Designing a minibinder against a 4-fold beta flower domain-containing protein

The target is a 4-fold beta flower domain-containing protein, possibly a single domain of it. Its site consists mostly of loops, with a largely hydrophobic patch beside a stretch rich in glycine, arginine and proline. All structures and binding effects described here are predicted, not measured.

Target sequence: MELTFYDRNGQPYCYCQDDEHLYTFGGLPIAYIYEESIYSFPGRHLGWFVNGWIYDPNGRALLFTEHANGGPGRPGRGGRPGKAGRGGRPGKGGRAGRPGRPGLTASWSNLTAAEFFNHP

Starting binder, 92 residues: DFEYEVAYDDPDGGITYDIKLRIKNNEIILDITVKSKDGGKITEKMEKSAERFAKRFLEDIKEILGYEIVYGSKERLKDSEIKLKIKLKKIQ

This is the structural model for those sequences.
Amino acid sequence: MELTFYDRNGQPYCYCQDDEHLYTFGGLPIAYIYEESIYSFPGRHLGWFVNGWIYDPNGRALLFTEHANGGPGRPGRGGRPGKAGRGGRPGKGGRAGRPGRPGLTASWSNLTAAEFFNHP
Amino acid sequence: DFEYEVAYDDPDGGITYDIKLRIKNNEIILDITVKSKDGGKITEKMEKSAERFAKRFLEDIKEILGYEIVYGSKERLKDSEIKLKIKLKKIQ
Repeated sequence: MELTFYDRNGQPYCYCQDDEHLYTFGGLPIAYIYEESIYSFPGRHLGWFVNGWIYDPNGRALLFTEHANGGPGRPGRGGRPGKAGRGGRPGKGGRAGRPGRPGLTASWSNLTAAEFFNHP
Repeated sequence: DFEYEVAYDDPDGGITYDIKLRIKNNEIILDITVKSKDGGKITEKMEKSAERFAKRFLEDIKEILGYEIVYGSKERLKDSEIKLKIKLKKIQ
């Protein structure tokens, strides 16, 4: 199933078509989903995907899908851009151990989406 | 080190992209090889499509992954094939 992830301003940021890989609309893979967690491709744990929301490490909401429940109040969703052609599967590094999940809140994250996905 | 390799068909159907992205020592080496699907000459329209694709792809790398472009080049390997090579460095 295809999911589009929207930021707090209702702008589409990335999408997922295979229940696993997150892509920008320009075609760049930026993260993947594993057992309700969001990981970078090198294997860093970034946050959580629960009830249609991506949450940051502090349990604050970052991005929502059309199926989101809970979380902060959602804006209207902006129009989704066309996707670049889809490529092959990115390689994955060794996964870091999963941290304990925080309490999930109805607050928006203090991170931008770019800050969340950036792999320092 | 991390390495990403993928191929795309351009939505307009005349060219393909072979993309190799390698991250090492806070640098990215990005190779985009643009090929005509039928072996014919890459037209001006195809080149413009490739430039739009590359721009979009590079903007995501810059803004999401936090890199800046250090060097970029375009080389025609033959009538049917162009190579774009871009080096990026992590923004501190």

The binder's first strand lies along the glycine-rich stretch, while its first helix covers the patch around target Leu28. Each trial modifies the running best, initially this starting design.

1. What happens with Asp9 to Tyr in the first strand and Asp60 to Tyr in the helix? The variant ranks worse. Asp9 only grazes target Gly85, but Asp60 hydrogen-bonds to target Thr24 and rests against Leu28. The variant cannot be placed reliably on the target. A ring may crowd position 60, though either change could be responsible.

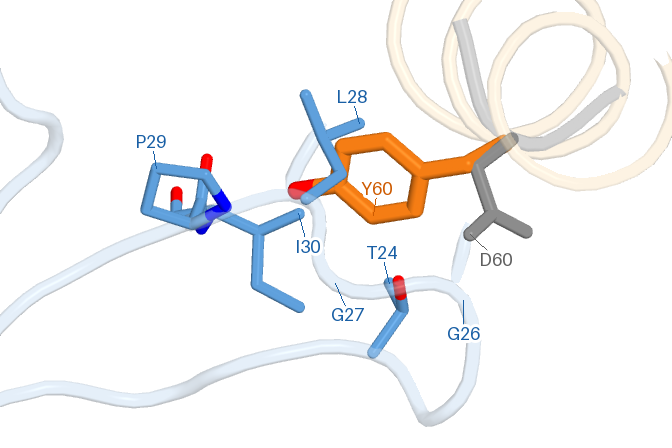
Asp60 to Tyr, overlaid on the earlier pose near target Thr24 and Leu28, with the old side chain gray, the new one orange and target residues blue. Only one of the repeated predictions is pictured each time, with dashes for its possible hydrogen bonds; the description keeps to bonds found in a majority of the models.

2. How does Asp60 to Tyr fare alongside Phe2 to Tyr in the first strand? This pair is predicted to be deleterious. Phe2 lies against target Phe41 and Pro42, nonpolar neighbors that may not suit an added hydroxyl. No dependable binding geometry emerges. Suspicion falls on Tyr60, shared with trial 1, but it is not tested alone.

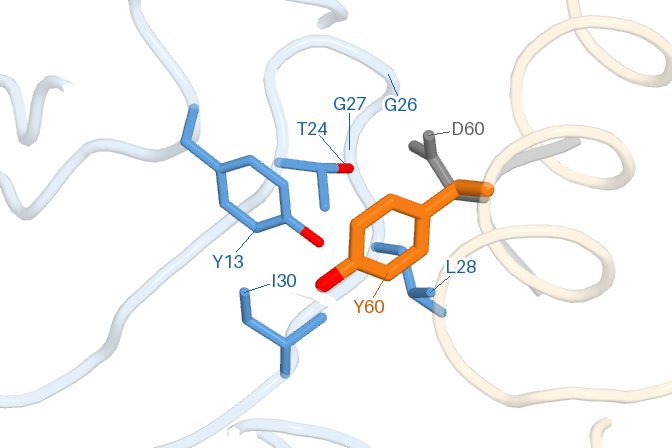
Asp60 to Tyr, overlaid on the earlier pose near target Tyr13, Thr24 and Leu28.

3. What does Asp60 to Ser do by itself? It is expected to hurt. The binder's placement becomes uncertain, leaving the fate of the hydrogen bond to target Thr24 unknown. Serine can make such a bond, so the cost may depend on the surrounding interface.

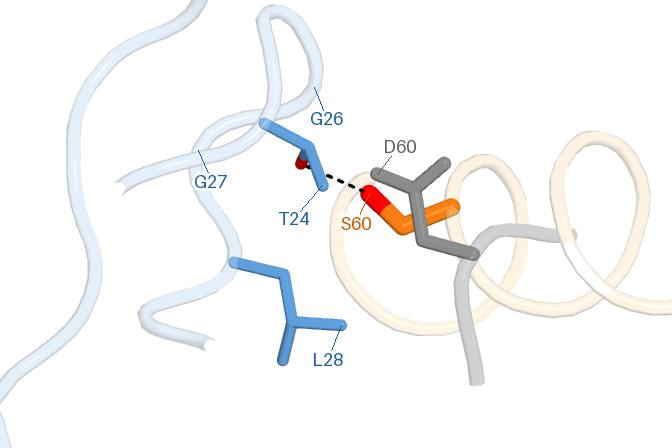
Asp60 to Ser beside target Thr24 and Leu28.

4. What follows from Tyr8 to Asp in the first strand, with Asp60 to Asn and Ile61 to Met in the helix? The design ranks lower. Tyr8 hydrogen-bonds to the backbone of target Gly27 and lies along Gly85, Arg86 and Gly87, while both helix residues touch target Leu28. Aspartate may be too short to span the two target loops, but three changes and no trustworthy pose leave the cause open.

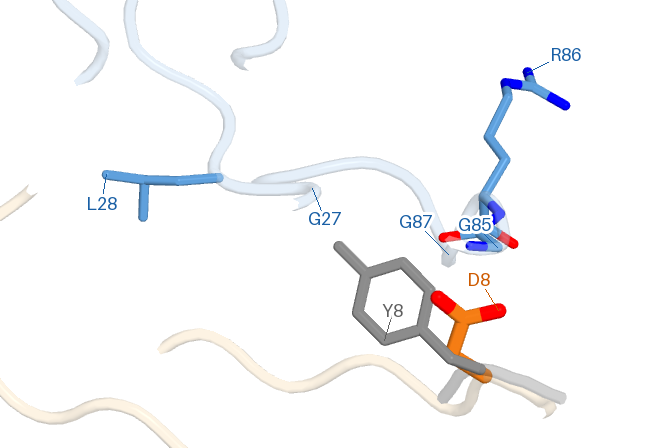
Tyr8 to Asp, overlaid on the earlier pose near target Gly27 and Gly85 to Gly87.

5. What is the effect of Ala7 to Glu in the first strand and Leu65 to Phe in the helix? The variant ranks better and becomes the running best. Ala7 only brushes the target, whereas Glu7 makes a backbone-to-backbone hydrogen bond with target Gly88. Phe65 keeps leucine's contacts with target Leu28 and His119. Binder Val6 gains target Pro90, and binder Ile64 loses target Ile30. Closer pairing of strand and loop may explain the gain, though neither change is isolated.

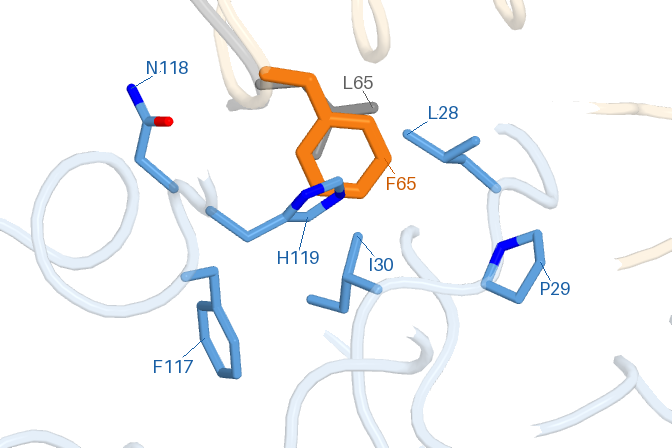
Leu65 to Phe near target Leu28 and His119.

6. How do Val6 to Phe and Tyr8 to Lys in the first strand combine with Asp60 to Ser? The result is expected to be a much stronger binder, and all three are carried forward. Phe6 keeps valine's contacts with target Gly88 and Pro90 and adds Pro29 and Arg89; aromatic rings generally sit well against prolines. Lys8 hydrogen-bonds to the backbone of target Gly27 and Gly87, where Tyr8 in the previous best only makes packing contacts. Its long reach and amino group plausibly suit exposed carbonyls. Ser60 retains the bond to target Thr24, so a change that ranks worse alone is accommodated here. Some contacts elsewhere go, including Glu7's backbone bond, and the credit belongs to the combination.

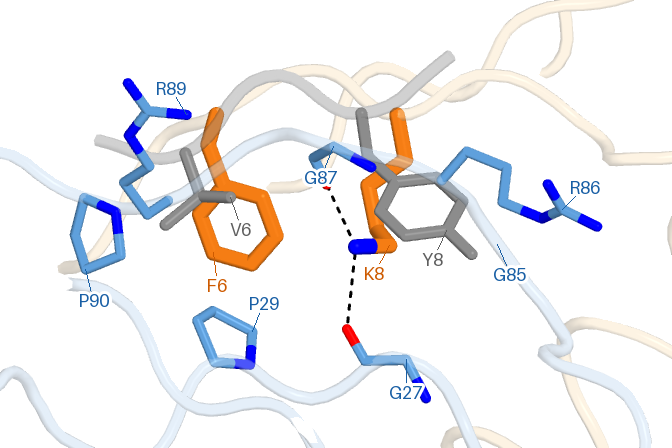
Tyr8 to Lys and Val6 to Phe among target Gly27, Pro29, Gly87 and Pro90.

7. What about Glu7 to Ile with Phe65 to Met? Together they rank far lower. In the running best, Glu7 only skims target Gly87 and Gly88, and Phe65 is similarly loose against target Asn118 and Pro120. The variant has no reliable pose, and these light contacts do not explain so large a drop.

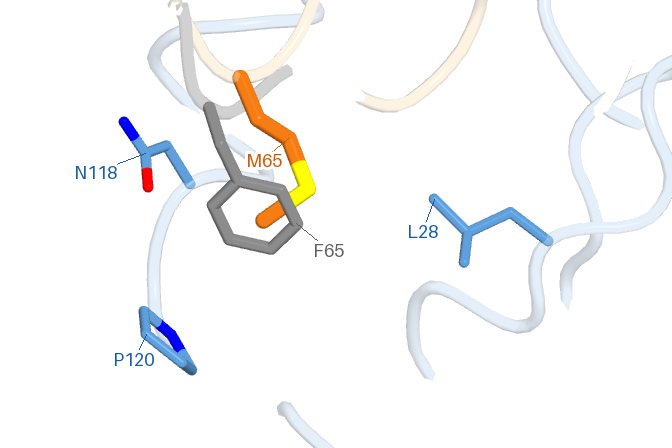
Phe65 to Met, overlaid on the earlier pose near target Leu28, Asn118 and Pro120.

8. What comes of Tyr4 to Phe and Asp9 to Pro in the first strand, plus Arg56 to Gln in the helix? The set is predicted to be strongly deleterious. Tyr4 touches target Pro42 and Pro90, Asp9 pairs its backbone with target Arg86, and Arg56 hydrogen-bonds to the backbone of target Phe25 and Gly82. The new contacts are too uncertain to read. Proline lacks a backbone NH and may disrupt the pairing, while glutamine may fall short of bridging the loops.

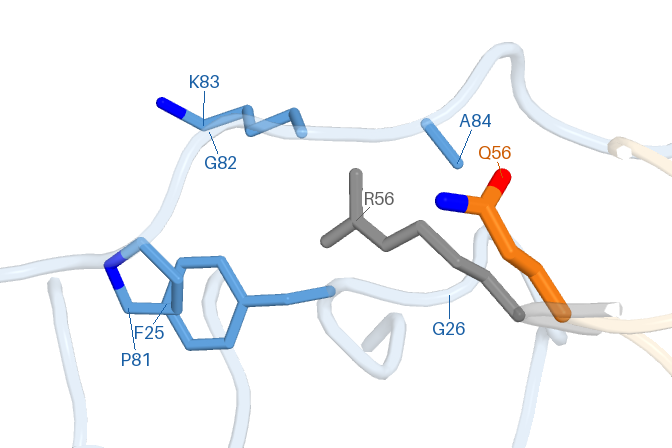
Arg56 to Gln near target Phe25, Gly82 and Ala84.

9. How does the binder respond to Phe6 to Arg with Phe53 to Tyr in the helix? It is expected to be a much weaker binder. Phe6 sits against target Pro29 and Pro90, and Phe53 against target Ala84 and Gly85. No convincing placement is found for the variant. Swapping a ring for a charge beside the prolines is a plausible cause, although the hydroxyl at 53 may contribute.

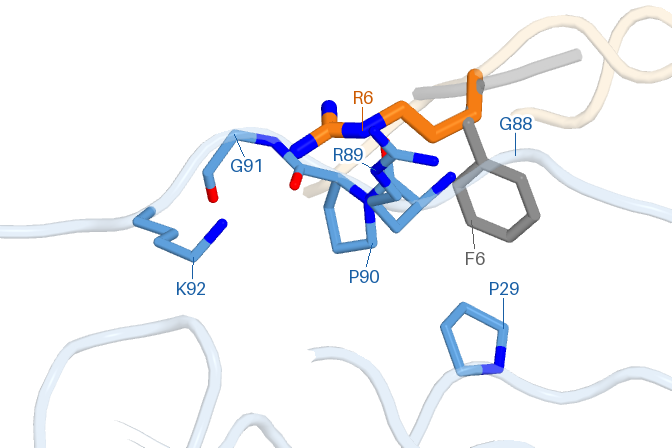
Phe6 to Arg, overlaid on the earlier pose near target Pro29, Arg89 and Pro90.

10. What results from Phe6 to Gln, Lys8 to Met and, in the following loop, Pro11 to Gln? The design ranks far worse. Gln6 keeps target Gly88 but loses Pro29, Arg89 and Pro90. Met8 still lies along the target loops but lacks lysine's hydrogen bonds. Gln11 trades contact with target Ala84 for a bond to the backbone of Lys83, and binder Glu7 regains its backbone bond. The losses at 6 and 8 probably outweigh these gains.

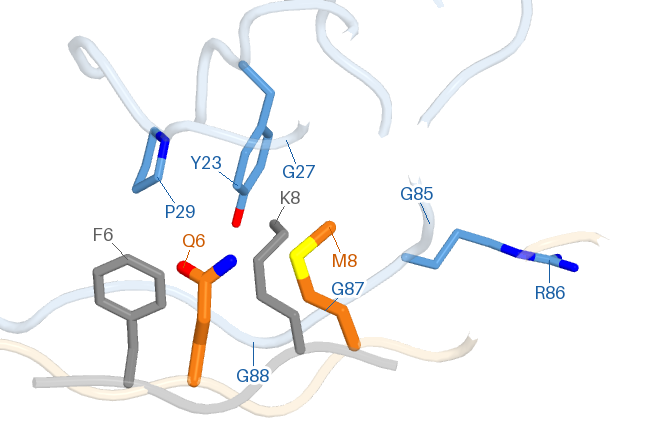
Lys8 to Met and Phe6 to Gln among target Gly27, Pro29, Gly87 and Gly88.

11. Where do Phe2 to Gln and Glu5 to Asp, both in the first strand, leave the design? They are predicted to be about neutral and are not kept. Gln2 holds on to target Pro42 but loses Pro120, and Asp5 gives up only a faint touch on target Arg89 and Pro90. Neither original side chain appears essential here.

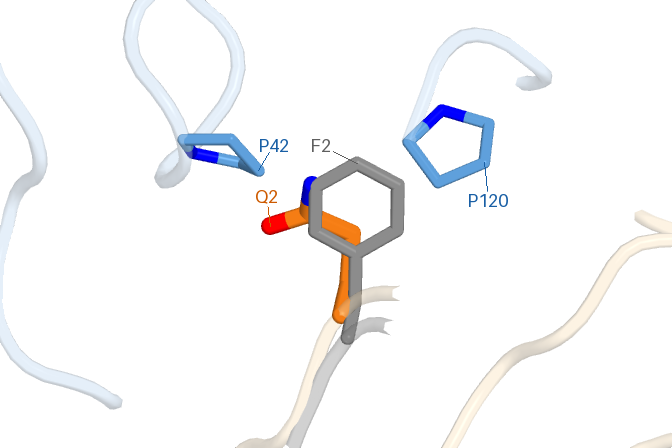
Phe2 to Gln near target Pro42 and Pro120.

12. What do Pro11 to Asp and Arg56 to Trp do together? They are expected to hurt greatly. Both original residues touch target Ala84, and Arg56 links the backbones of target Phe25 and Gly82. The variant's position on the target is unresolved. As in trial 8, losing arginine's reach and hydrogen-bond donors may be the cause, but neither trial changes it alone.

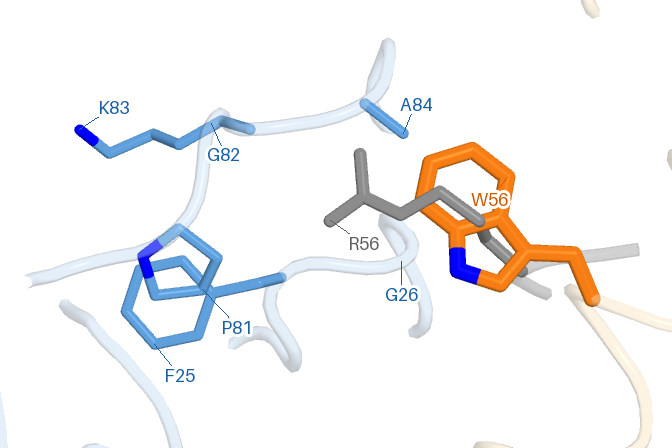
Arg56 to Trp near target Phe25, Gly82 and Ala84.

13. How does Ile64 to Val in the helix compare? It ranks higher and becomes the running best. Ile64 touches target Phe117 and Asn118, with a backbone hydrogen bond to the latter. Val64 instead rests on target Ile30 and Phe117. Binder Phe2 and Tyr4 gain target Phe41, and binder Glu7 again pairs with target Gly88. The smaller side chain may let the whole binder settle more snugly.

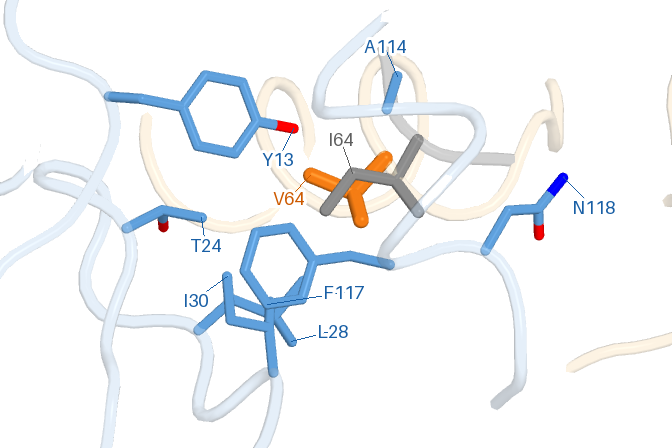
Ile64 to Val among target Ile30, Phe117 and Asn118.

14. What is the effect of Lys74 to Ile in the fourth strand? The variant ranks worse. Neither residue makes lasting contact with the target, so the interface does not explain the result.

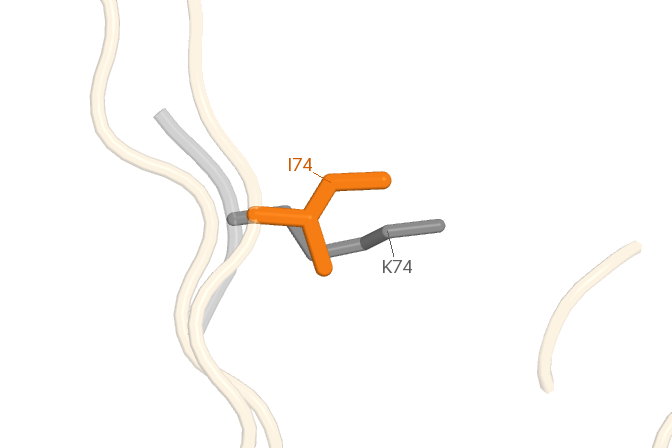
Lys74 to Ile, with no target residue close enough to draw.

15. What happens with Glu27 to Ile in the binder's third strand and Leu84 to Met in its fifth? The pair ranks far lower. Neither position engages the target steadily, before or after. Yet binder Phe2 and Tyr4 lose target Phe41, and binder Glu7 loses its backbone bond, suggesting an indirect shift of the first strand.

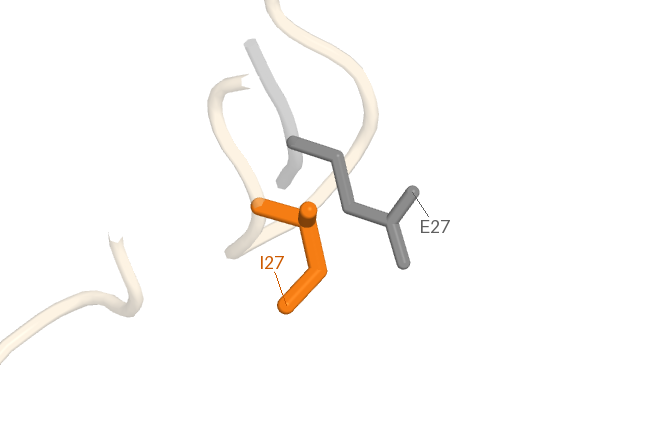
Glu27 to Ile, with no target residue close enough to draw.

16. How do Leu21 to Met in the second strand and Ile69 to Val in the fourth fare? They are predicted to be beneficial, and both are kept. Leu21 scarcely reaches target Leu28, whereas the longer, flexible Met21 nestles against it. Position 69 has no steady target contact either way. Fuller coverage of Leu28 is a likely reason, although Val69 could act through the fold.

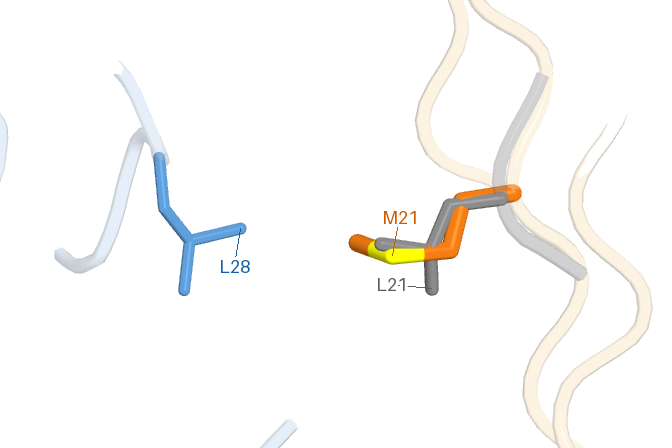
Leu21 to Met beside target Leu28.

The design from trial 16 is the overall best and ranks far better than the start. It carries Val6 to Phe, Ala7 to Glu, Tyr8 to Lys, Leu21 to Met, Asp60 to Ser, Ile64 to Val, Leu65 to Phe and Ile69 to Val.

Final binder: DFEYEFEKDDPDGGITYDIKMRIKNNEIILDITVKSKDGGKITEKMEKSAERFAKRFLESIKEVFGYEVVYGSKERLKDSEIKLKIKLKKIQ

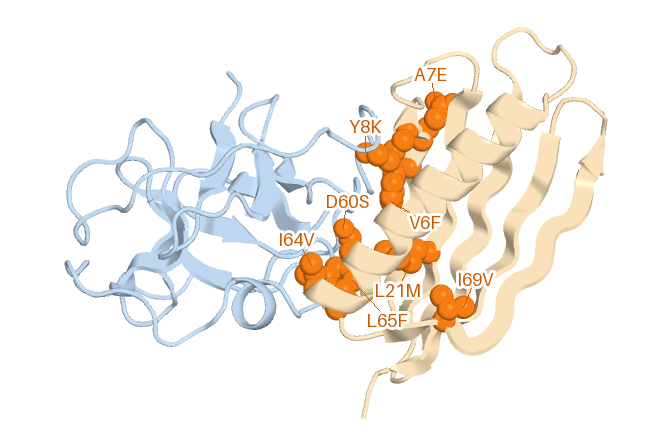
The final complex, with the target pale blue, the binder pale orange and side chains that differ from the start as orange spheres.

The predictions favor a strand whose backbone, at binder positions 7 and 9, pairs with target Gly88 and Arg86. They favor an aromatic ring at 6 against target Pro29 and Pro90, and long hydrogen-bond donors, Lys8 and Arg56, that bridge the backbones of the target's loops. Around target Leu28 they favor hydrophobic cover from binder Met21, Phe57, Ile61 and Phe65. A small polar residue at 60 suits target Thr24, and a compact valine at 64 suits target Ile30 and Phe117.

They disfavor polar or charged replacements at 6, loss of the donors at 8 and 56, proline at 9 and tyrosine at 60, although these lessons come from combined changes. Positions 2 and 5 appear more tolerant. Residues away from the interface also need care, since both variants that replace a charged residue there with isoleucine rank lower.